A minibinder for an SMI1/KNR4 family protein

Let us begin with a tryptophan. It sat on a strand near the C-terminus of our target, an SMI1/KNR4 family protein from Pseudomonadota, with an arginine on one side and a lysine on the other. Against this protein, variants of a 66-residue minibinder were compared one after another. The structures and outcomes you will meet were all computed rather than measured, so take them as plausible but untested predictions.

The target sequence: MGKYLEKLIGIGGASLSSTMPSVDEAFLSVIGEVPRDLLALLEKKNGFYAFESALHVFPSQSIGDEIGLVEWNASDLWIEEYQGMGAEAVFFAEDIFGGQFCMRADGVYLFDPETANFEHLSHDLEGWAKLILDDYEYRTGYPLAHEWQQSGGKLMPGMRLVPKTPFVVGGHFAVENLCAMNAVKAMQLRASLAVQIKELPDGTPIRWKLED

The starting binder: MKKLRIEPADNDSDNIKGFIRAWLVYLILVMSDDPDEVEIPDNGDQDDDDEEDFEEFIKWADDKLK

Co-folded model of the target and the binder:
């Protein structure tokens, strides 16, 4: 395990699970063959929060109120709402807004829940940890997480800060534009946005309506 | 439960306010334990460029999202 990943683990809060990650049939059925560095991360600290909840690393399995990797990556939880746009990735961590850090065949990516875009970040978790440590404020959204919690109280487990006006349509990165929402509902909500706008060119005038 | 539908518009510069209204209602409904009990302020016109009505809607939405 590299020095950056070890440092990030050390900065993280208490392990969310007291048990070792179990690579059983359920795990393999949903996650598949786990990269060695992801398994090593979970063996060292099986899920954790860092930077005042701004970074959330999922434990391998669900425990209590904490969703684990197997449940989070189950196709019917939120991924299928993206209608194929969230495929071929293992979602293992998230920023304060619910941006998903994930592993694909060729490295670590950030999945934007509003657009379903994958941004390549690094070749492996060591590189990912270095990026987080180099600028955790930008990479996790720590300044807004900190500001929100100063006035709104601690963010509860399983919650993320979702923009009231989506960022993709000009919503500001400011606490006045944020509300706490269950992480699963937050992904499902934004999948409906991403699916509907994916075929529209930038700057296309759009209109909206609510239907029964 | 109501669902948000997005579609191309001809060229209305006030479409963003219409989007924000519909999105905020949808967000509030998704967050509500009882969405059928949510009373949505009456706006009979999707093209709403009245700044005072929009600001009142935003205040209502912010109160619901506290």
């Amino acid at each position: 395990m590299g020095k950056y990943l070890e440092k990030l683990i050390g900065i993280g809060g208490a392990s969310l699970s007291s048990t070792m990650p179990s690579v059983d049939e359920a795990f393999l059925s949903v996650i598949g063959e786990v990269p060695r560095d992801l398994l090593a991360l979970l063996e060292k600290k099986n899920g954790f929060y860092a930077f005042e909840s701004a970074l959330h690393v999922f434990p391998s399995q669900s425990i209590g109120d904490e969703i684990g990797l197997v449940e989070w990556n189950a196709s019917d939880l939120w991924i299928e709402e993206y209608q194929g746009m969230g495929a071929e990735a293992v979602f293992f961590a998230e920023d304060i807004f619910g941006g998903q850090f994930c592993m694909r065949a060729d490295g670590v990516y950030l999945f934007d829940p509003e657009t379903a875009n994958f941004e390549h970040l690094s070749h492996d978790l060591e590189g990912w940890a270095k990026l987080i440590l180099d600028d955790y404020e930008y990479r996790t959204g720590y300044p807004l997480a900190h500001e929100w919690q100063q006035s709104g109280g601690k963010l509860m487990p399983g919650m993320r800060l979702v923009p009231k006006t989506p960022f993709v349509v000009g919503g500001h990165f400011a606490v006045e534009n944020l509300c706490a929402m269950n992480a699963v509902k937050a992904m499902q909500l934004r999948a409906s946005l991403a699916v509907q706008i994916k075929e529209l060119p930038d700057g296309t005038p759009i209109r909206w309506k609510l239907e029964d | 439960m109501k669902k948000l539908r997005i579609e191309p518009a001809d060229n209305d510069s006030d479409n963003i306010k219409g989007f924000i209204r519909a999105w905020l209602v949808y967000l509030i409904l998704v967050m509500s334990d009882d969405p059928d009990e949510v009373e949505i302020p009456d706006n009979g016109d999707q093209d709403d460029d009245d700044e005072e009505d929009f600001e009142e809607f935003i205040k209502w939405a912010d109160d619901k999202l506290k």

Each candidate was made from the best design so far, which I will call the parent, and judged against it. Mutations were always in the binder, and every residue numbered above 100 belongs to the target.

The first candidate carried Lys3→Thr, in the binder's first strand. The starting design could not be placed reliably on the target, so the lysine had no contacts we could trust. The predicted verdict: no change from the parent. The placement remained uncertain, even with a residue that generally suits strands.

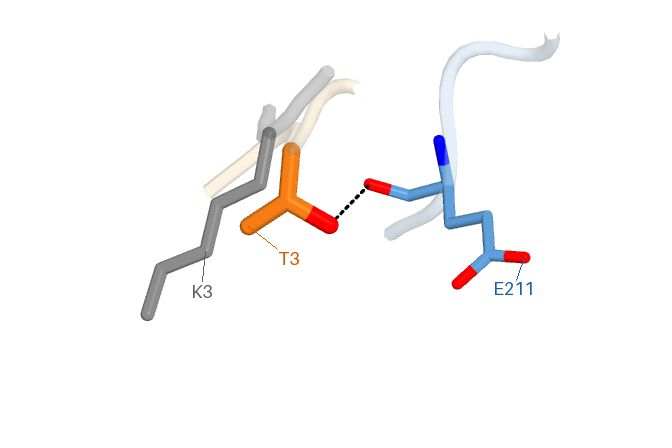
Binder mutation Lys3→Thr beside target Glu211, with the old side chain in gray, the new one in orange and the target residue in blue. Throughout, dashed lines are the polar contacts of just the one model drawn; the description keeps to bonds found in a majority of the models.

Arg5→Lys exchanged one positive side chain for another on the same strand, again with no dependable contacts to start from. With this mutation introduced, binding was expected to stay about the same. The binder still had no settled position.

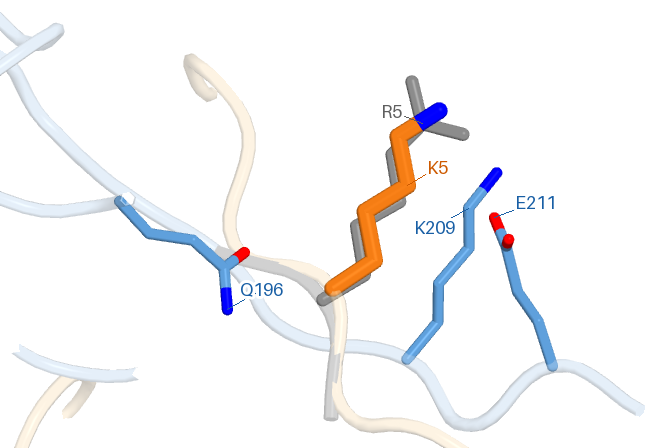
Binder mutation Arg5→Lys with target Gln196, Lys209 and Glu211.

Next came Ile6→Val in the strand and Ala9→Leu in the following loop, neither residue having an established partner. This pair versus the parent: weaker, by prediction. One side chain shrank and the other grew, but without a trustworthy complex I could not assign the loss to either.

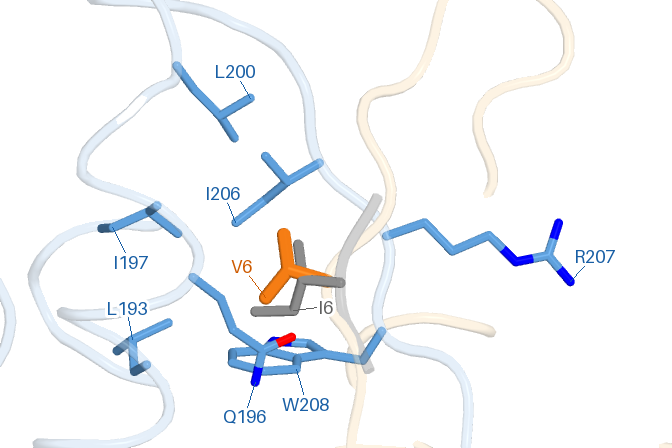
Binder mutation Ile6→Val among target Leu193, Gln196, Ile197, Ile206 and Trp208.

Another candidate combined Ile6→Trp with Phe19→Met, in the first helix, where the original contacts were equally unknown. The target was predicted to find this binder a looser partner. No clear arrangement emerged to explain why.

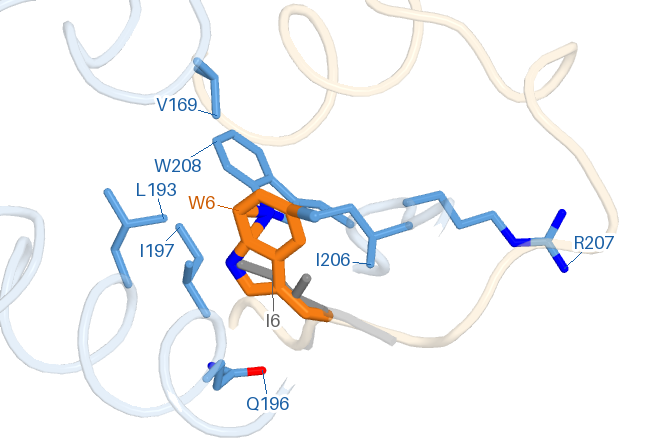
Binder mutation Ile6→Trp among target Val169, Leu193, Ile197, Ile206 and Trp208.

Ile16→Ser replaced a hydrophobic residue of the first helix, also without assignable contacts, with a small polar one. Following this mutation, computed binding was essentially unaltered. The complex stayed ill defined, and the starting design remained the parent.

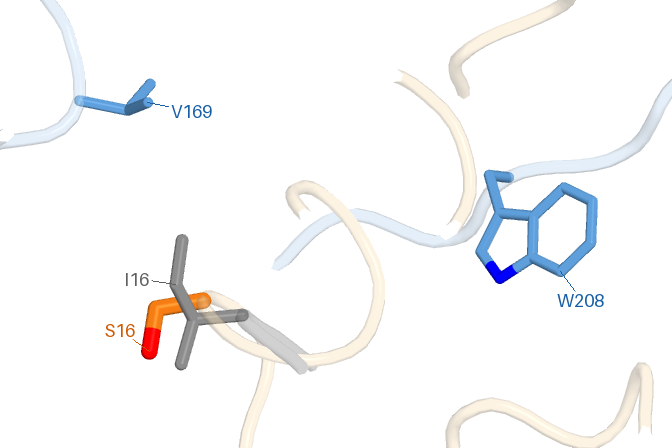
Binder mutation Ile16→Ser with target Val169 and Trp208.

Farther along that helix, Leu27→Met exchanged a branched side chain, its partners unknown, for a longer, unbranched one. Carrying it, the binder was greatly improved in predicted binding. It now took up a definite position, with Met27 resting against the target's Val162, Lys164, Cys179 and Leu189. Methionine's reach and flexibility probably let it fit this largely nonpolar patch in a way leucine could not. This candidate became the parent.

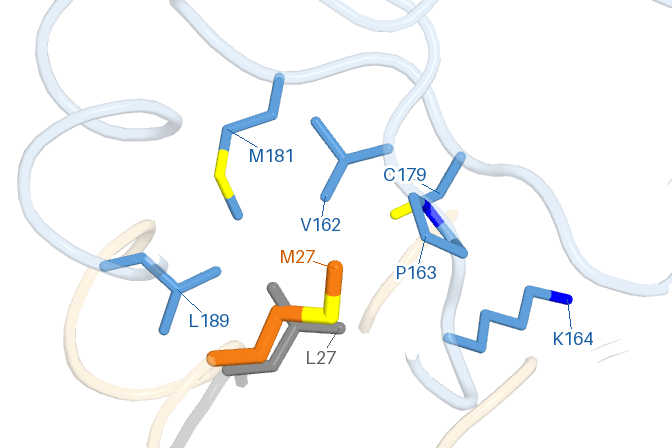
Binder mutation Leu27→Met among target Val162, Lys164, Cys179, Met181 and Leu189.

Asp12→Glu lengthened an acidic loop residue that only grazed the target's Pro205. The modelled result: no real change from the parent. Glu12 made no lasting contact with the target, which may be why its length mattered little. A salt bridge appeared between binder Glu7 and target Arg207, but the mutation was not kept.

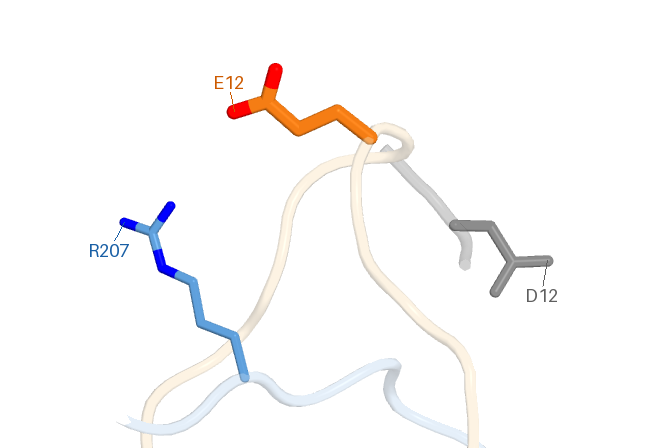
Binder mutation Asp12→Glu near target Arg207, with the old binder laid onto the new pose.

Leu4→Arg and Arg5→Leu swapped two neighbours in the strand. Leu4 had lain against target Trp208 and Leu210, its backbone hydrogen-bonded to Gln196. Arg5 had paired backbones with target Lys209, touched both that residue and Glu211, and formed a salt bridge with the latter. With the swap introduced, binding was predicted to weaken. Arg4 now merely brushed target Asn117, and Leu5 brushed Phe167, while binder Ala9 and Val25 lost their packing. The strand had apparently left its place, though either mutation could have been responsible.

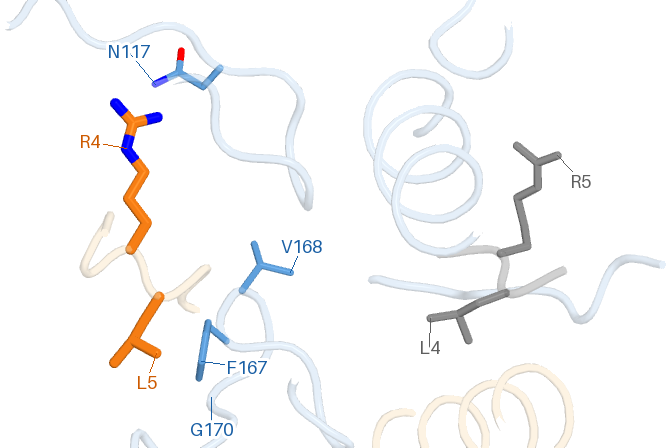
Binder mutations Leu4→Arg and Arg5→Leu with target Asn117, Phe167, Val168 and Gly170, the old binder laid onto the new pose.

Asp12→Pro came together with Met31→Ala. The aspartate, you will recall, had grazed target Pro205, while Met31, at the end of the first helix, had leaned on target Met181. This pair versus the parent: stronger, as computed. Pro12 settled against Pro205, and the backbone of Ala31 hydrogen-bonded to target Lys185. Binder Asp33 gained a salt bridge to that lysine and Asn15 reached target Arg207, although Leu65 parted from target Lys164. Proline may have steadied the loop, and alanine may have let the helix end approach more closely, but their contributions could not be separated. Both were carried forward.

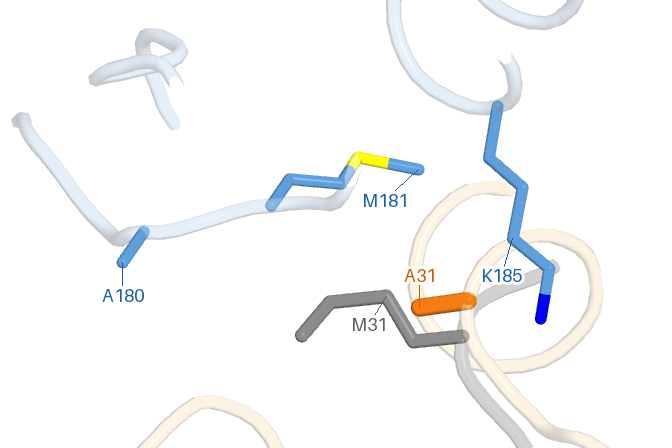
Binder mutation Met31→Ala with target Ala180, Met181 and Lys185.

Leu4→Arg was then tried alone. In this parent, the leucine touched target Leu210 and kept its backbone bond to Gln196. The target was expected to find the mutant a far looser partner. Arg4 lay against Trp208 instead, and despite some new packing elsewhere, binder Lys2 lost target Glu211 and Asp212, and Ile6 lost Leu193. A long, charged side chain in these nonpolar surroundings probably disturbed the strand's seating.

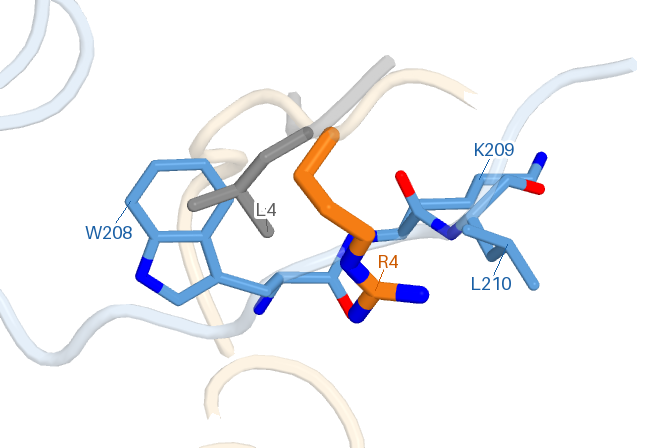
Binder mutation Leu4→Arg with target Trp208, Lys209 and Leu210.

Leu4→Asp put the opposite charge in place of the same leucine, beside target Leu210. Following this mutation, predicted binding was sharply reduced. The binder could no longer be placed with any assurance. Since both charges fared badly, the position seemed to need nonpolar character.

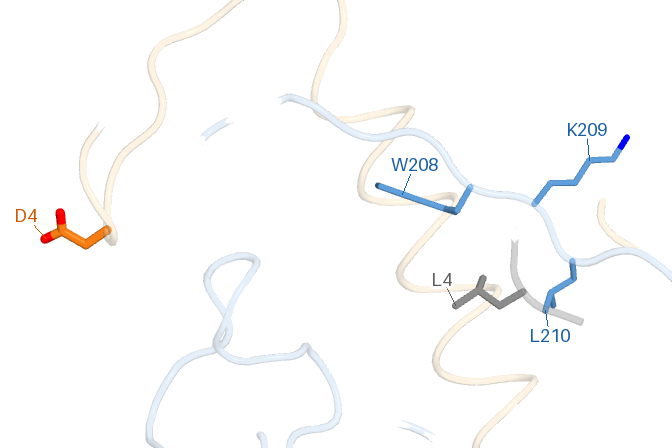
Binder mutation Leu4→Asp with target Trp208, Lys209 and Leu210, the variant laid onto the earlier design's pose.

Leu4→Gln changed that leucine again, alongside Gly18→Gln in the first helix, where the glycine backbone had hydrogen-bonded to target Trp208. Carrying both, the binder was impaired in modelled binding. Gln4 hydrogen-bonded to target Gln196 and touched Trp208, and Gln18 bonded to Arg207. Other binder residues gathered on Trp208, but Ile20, Trp23 and Met27 lost target Thr165, Arg190 and Cys179, respectively. The result fitted a preference for leucine over polar residues at position 4, though replacing the glycine might also have shifted the helix.

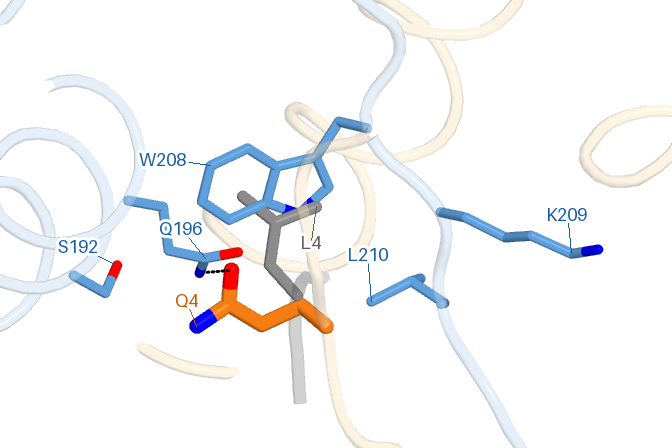
Binder mutation Leu4→Gln with target Ser192, Gln196, Trp208 and Leu210.

Lys2→Tyr and Pro12→Asp altered two loops. Lys2 had touched target Glu211 and formed a salt bridge with Asp212, and Pro12 had rested on Pro205. The predicted verdict: a regression from the parent. Tyr2 lay against Asp212 with no charge to offer, and Asp12 found no steady partner. Other contacts were rearranged, with binder Ile6 leaving target Leu193. The cost could have come from the lost salt bridge, the lost proline contact or both.

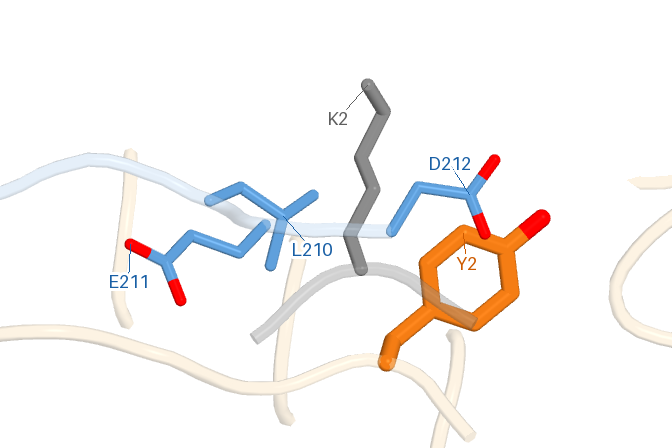
Binder mutation Lys2→Tyr with target Leu210, Glu211 and Asp212.

Phe19→Ser removed an aromatic ring from the first helix, where it had contacted target Pro166, Val169, Leu193, Ile206 and Trp208. With serine introduced, binding was predicted to improve. Ser19 hydrogen-bonded to the backbone of Trp208 while still touching that residue. Binder Leu4 moved from Leu210 to Trp208, Ile6 joined it there, and Glu7 gained a salt bridge with target Lys209, although Lys2 and Asn15 lost some packing. The small side chain perhaps satisfied a backbone polar group while leaving room for the strand to close on the tryptophan. This candidate became the parent.

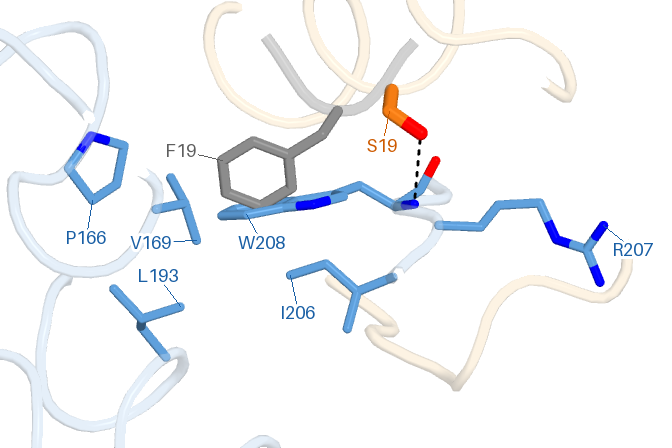
Binder mutation Phe19→Ser among target Pro166, Val169, Leu193, Ile206 and Trp208.

Near the binder's C-terminus, Leu65→Lys changed a loop residue that sat against target Cys179. This mutation versus the parent: much weaker, by prediction. Lys65 still reached Cys179, and binder Trp23 gained Leu193, but Met27 lost target Val162, Tyr26 lost its hydrogen bond to Ser192, and Leu4 lost Trp208. A charge at the edge of the nonpolar patch may have nudged the whole binder out of position.

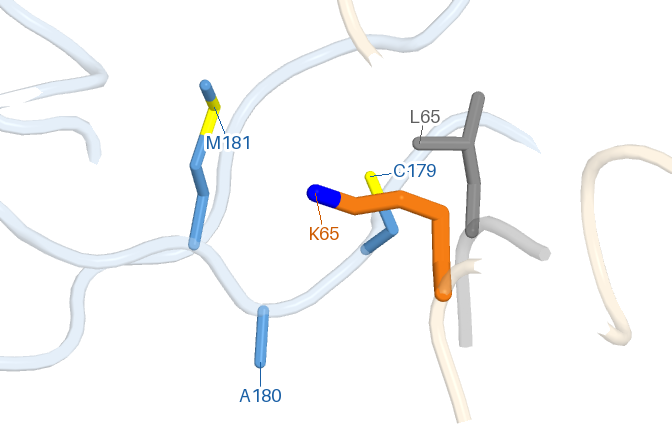
Binder mutation Leu65→Lys with target Cys179, Ala180 and Met181.

Back in the strand, Ile6→Tyr replaced a residue nestled among target Leu193, Gln196, Ile197, Ile206 and Trp208, its backbone bonded to Gln196. The target was predicted to find this a looser partner. Tyr6 kept the backbone bond and touched Gln196, Leu200 and Ile206, but no longer Leu193, Ile197 or Trp208. Binder Tyr26 also lost its bond to target Ser192. The ring was probably a poor match for the hollow that isoleucine had filled.

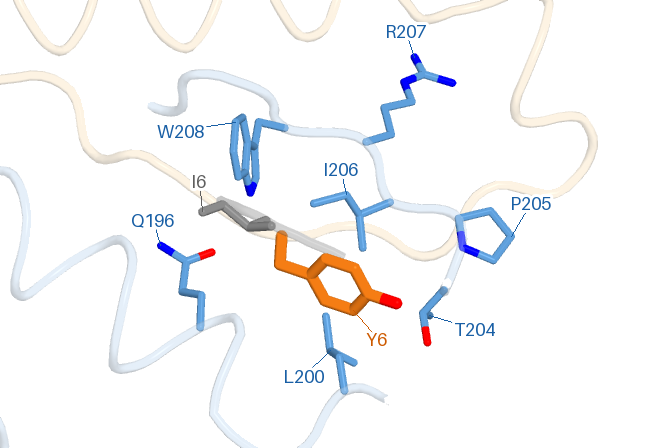
Binder mutation Ile6→Tyr among target Gln196, Leu200, Ile206 and Trp208.

Lys2→Ala shortened a residue that, in this parent, touched target Leu210 and formed a salt bridge with Asp212. Following the mutation, computed binding was about the same. Ala2 retained the Leu210 contact, and binder Trp23 gained target Leu193. The salt bridge, lying between two chain ends, apparently contributed little here. The parent stayed as it was.

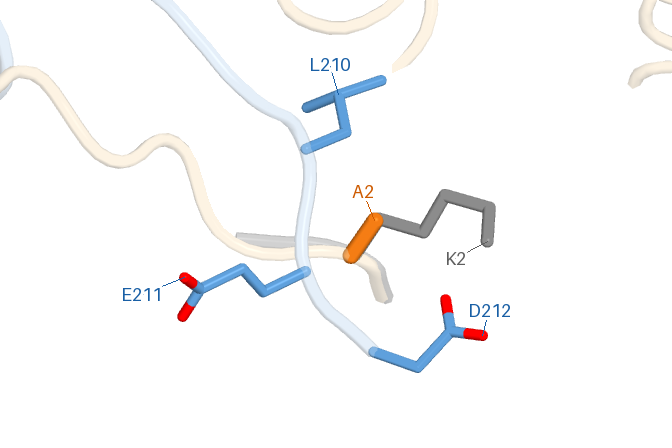
Binder mutation Lys2→Ala with target Leu210, Glu211 and Asp212.

The best design overall therefore carried Asp12→Pro, Phe19→Ser, Leu27→Met and Met31→Ala. It was predicted to bind far better than the start, through a confidently modelled interface.

Its sequence: MKKLRIEPADNPSDNIKGSIRAWLVYMILVASDDPDEVEIPDNGDQDDDDEEDFEEFIKWADDKLK

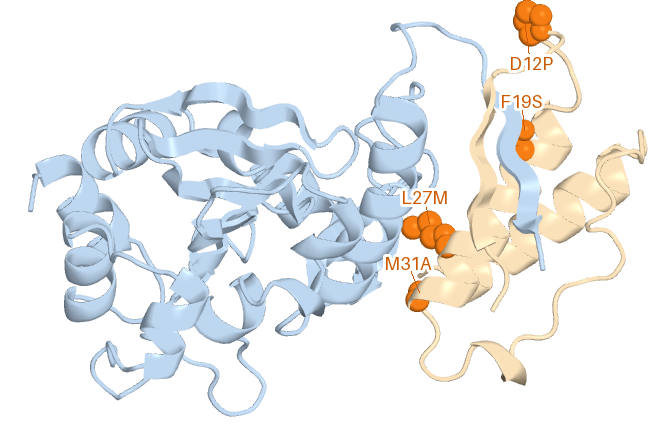
The whole final complex, with the target in pale blue, the binder in pale orange and the side chains that differ from the start as orange spheres.

So what did this target want from a binder? The predictions favored a strand pairing its backbone with the target's, from Pro205 to Glu211, with leucine at binder position 4 against Trp208 and isoleucine at position 6 in the neighbouring hydrophobic hollow. In the first helix, they favored a small hydrogen-bonding serine at 19 over phenylalanine, and a flexible methionine at 27 over leucine. Proline at 12 and alanine at 31 were favored as a pair, and leucine suited position 65, beside target Cys179.

Binder Trp23 and Tyr26 supplied aromatic packing around target Leu189, while Glu7, Asp14, Asp33 and Asp62 met the target's positive side chains, though none of these positions was varied. The binder's charge at position 2 appeared dispensable. What the predictions argued against was charge at position 4, and possibly any polar residue there, along with lysine at 65 and a bulky aromatic ring at 6.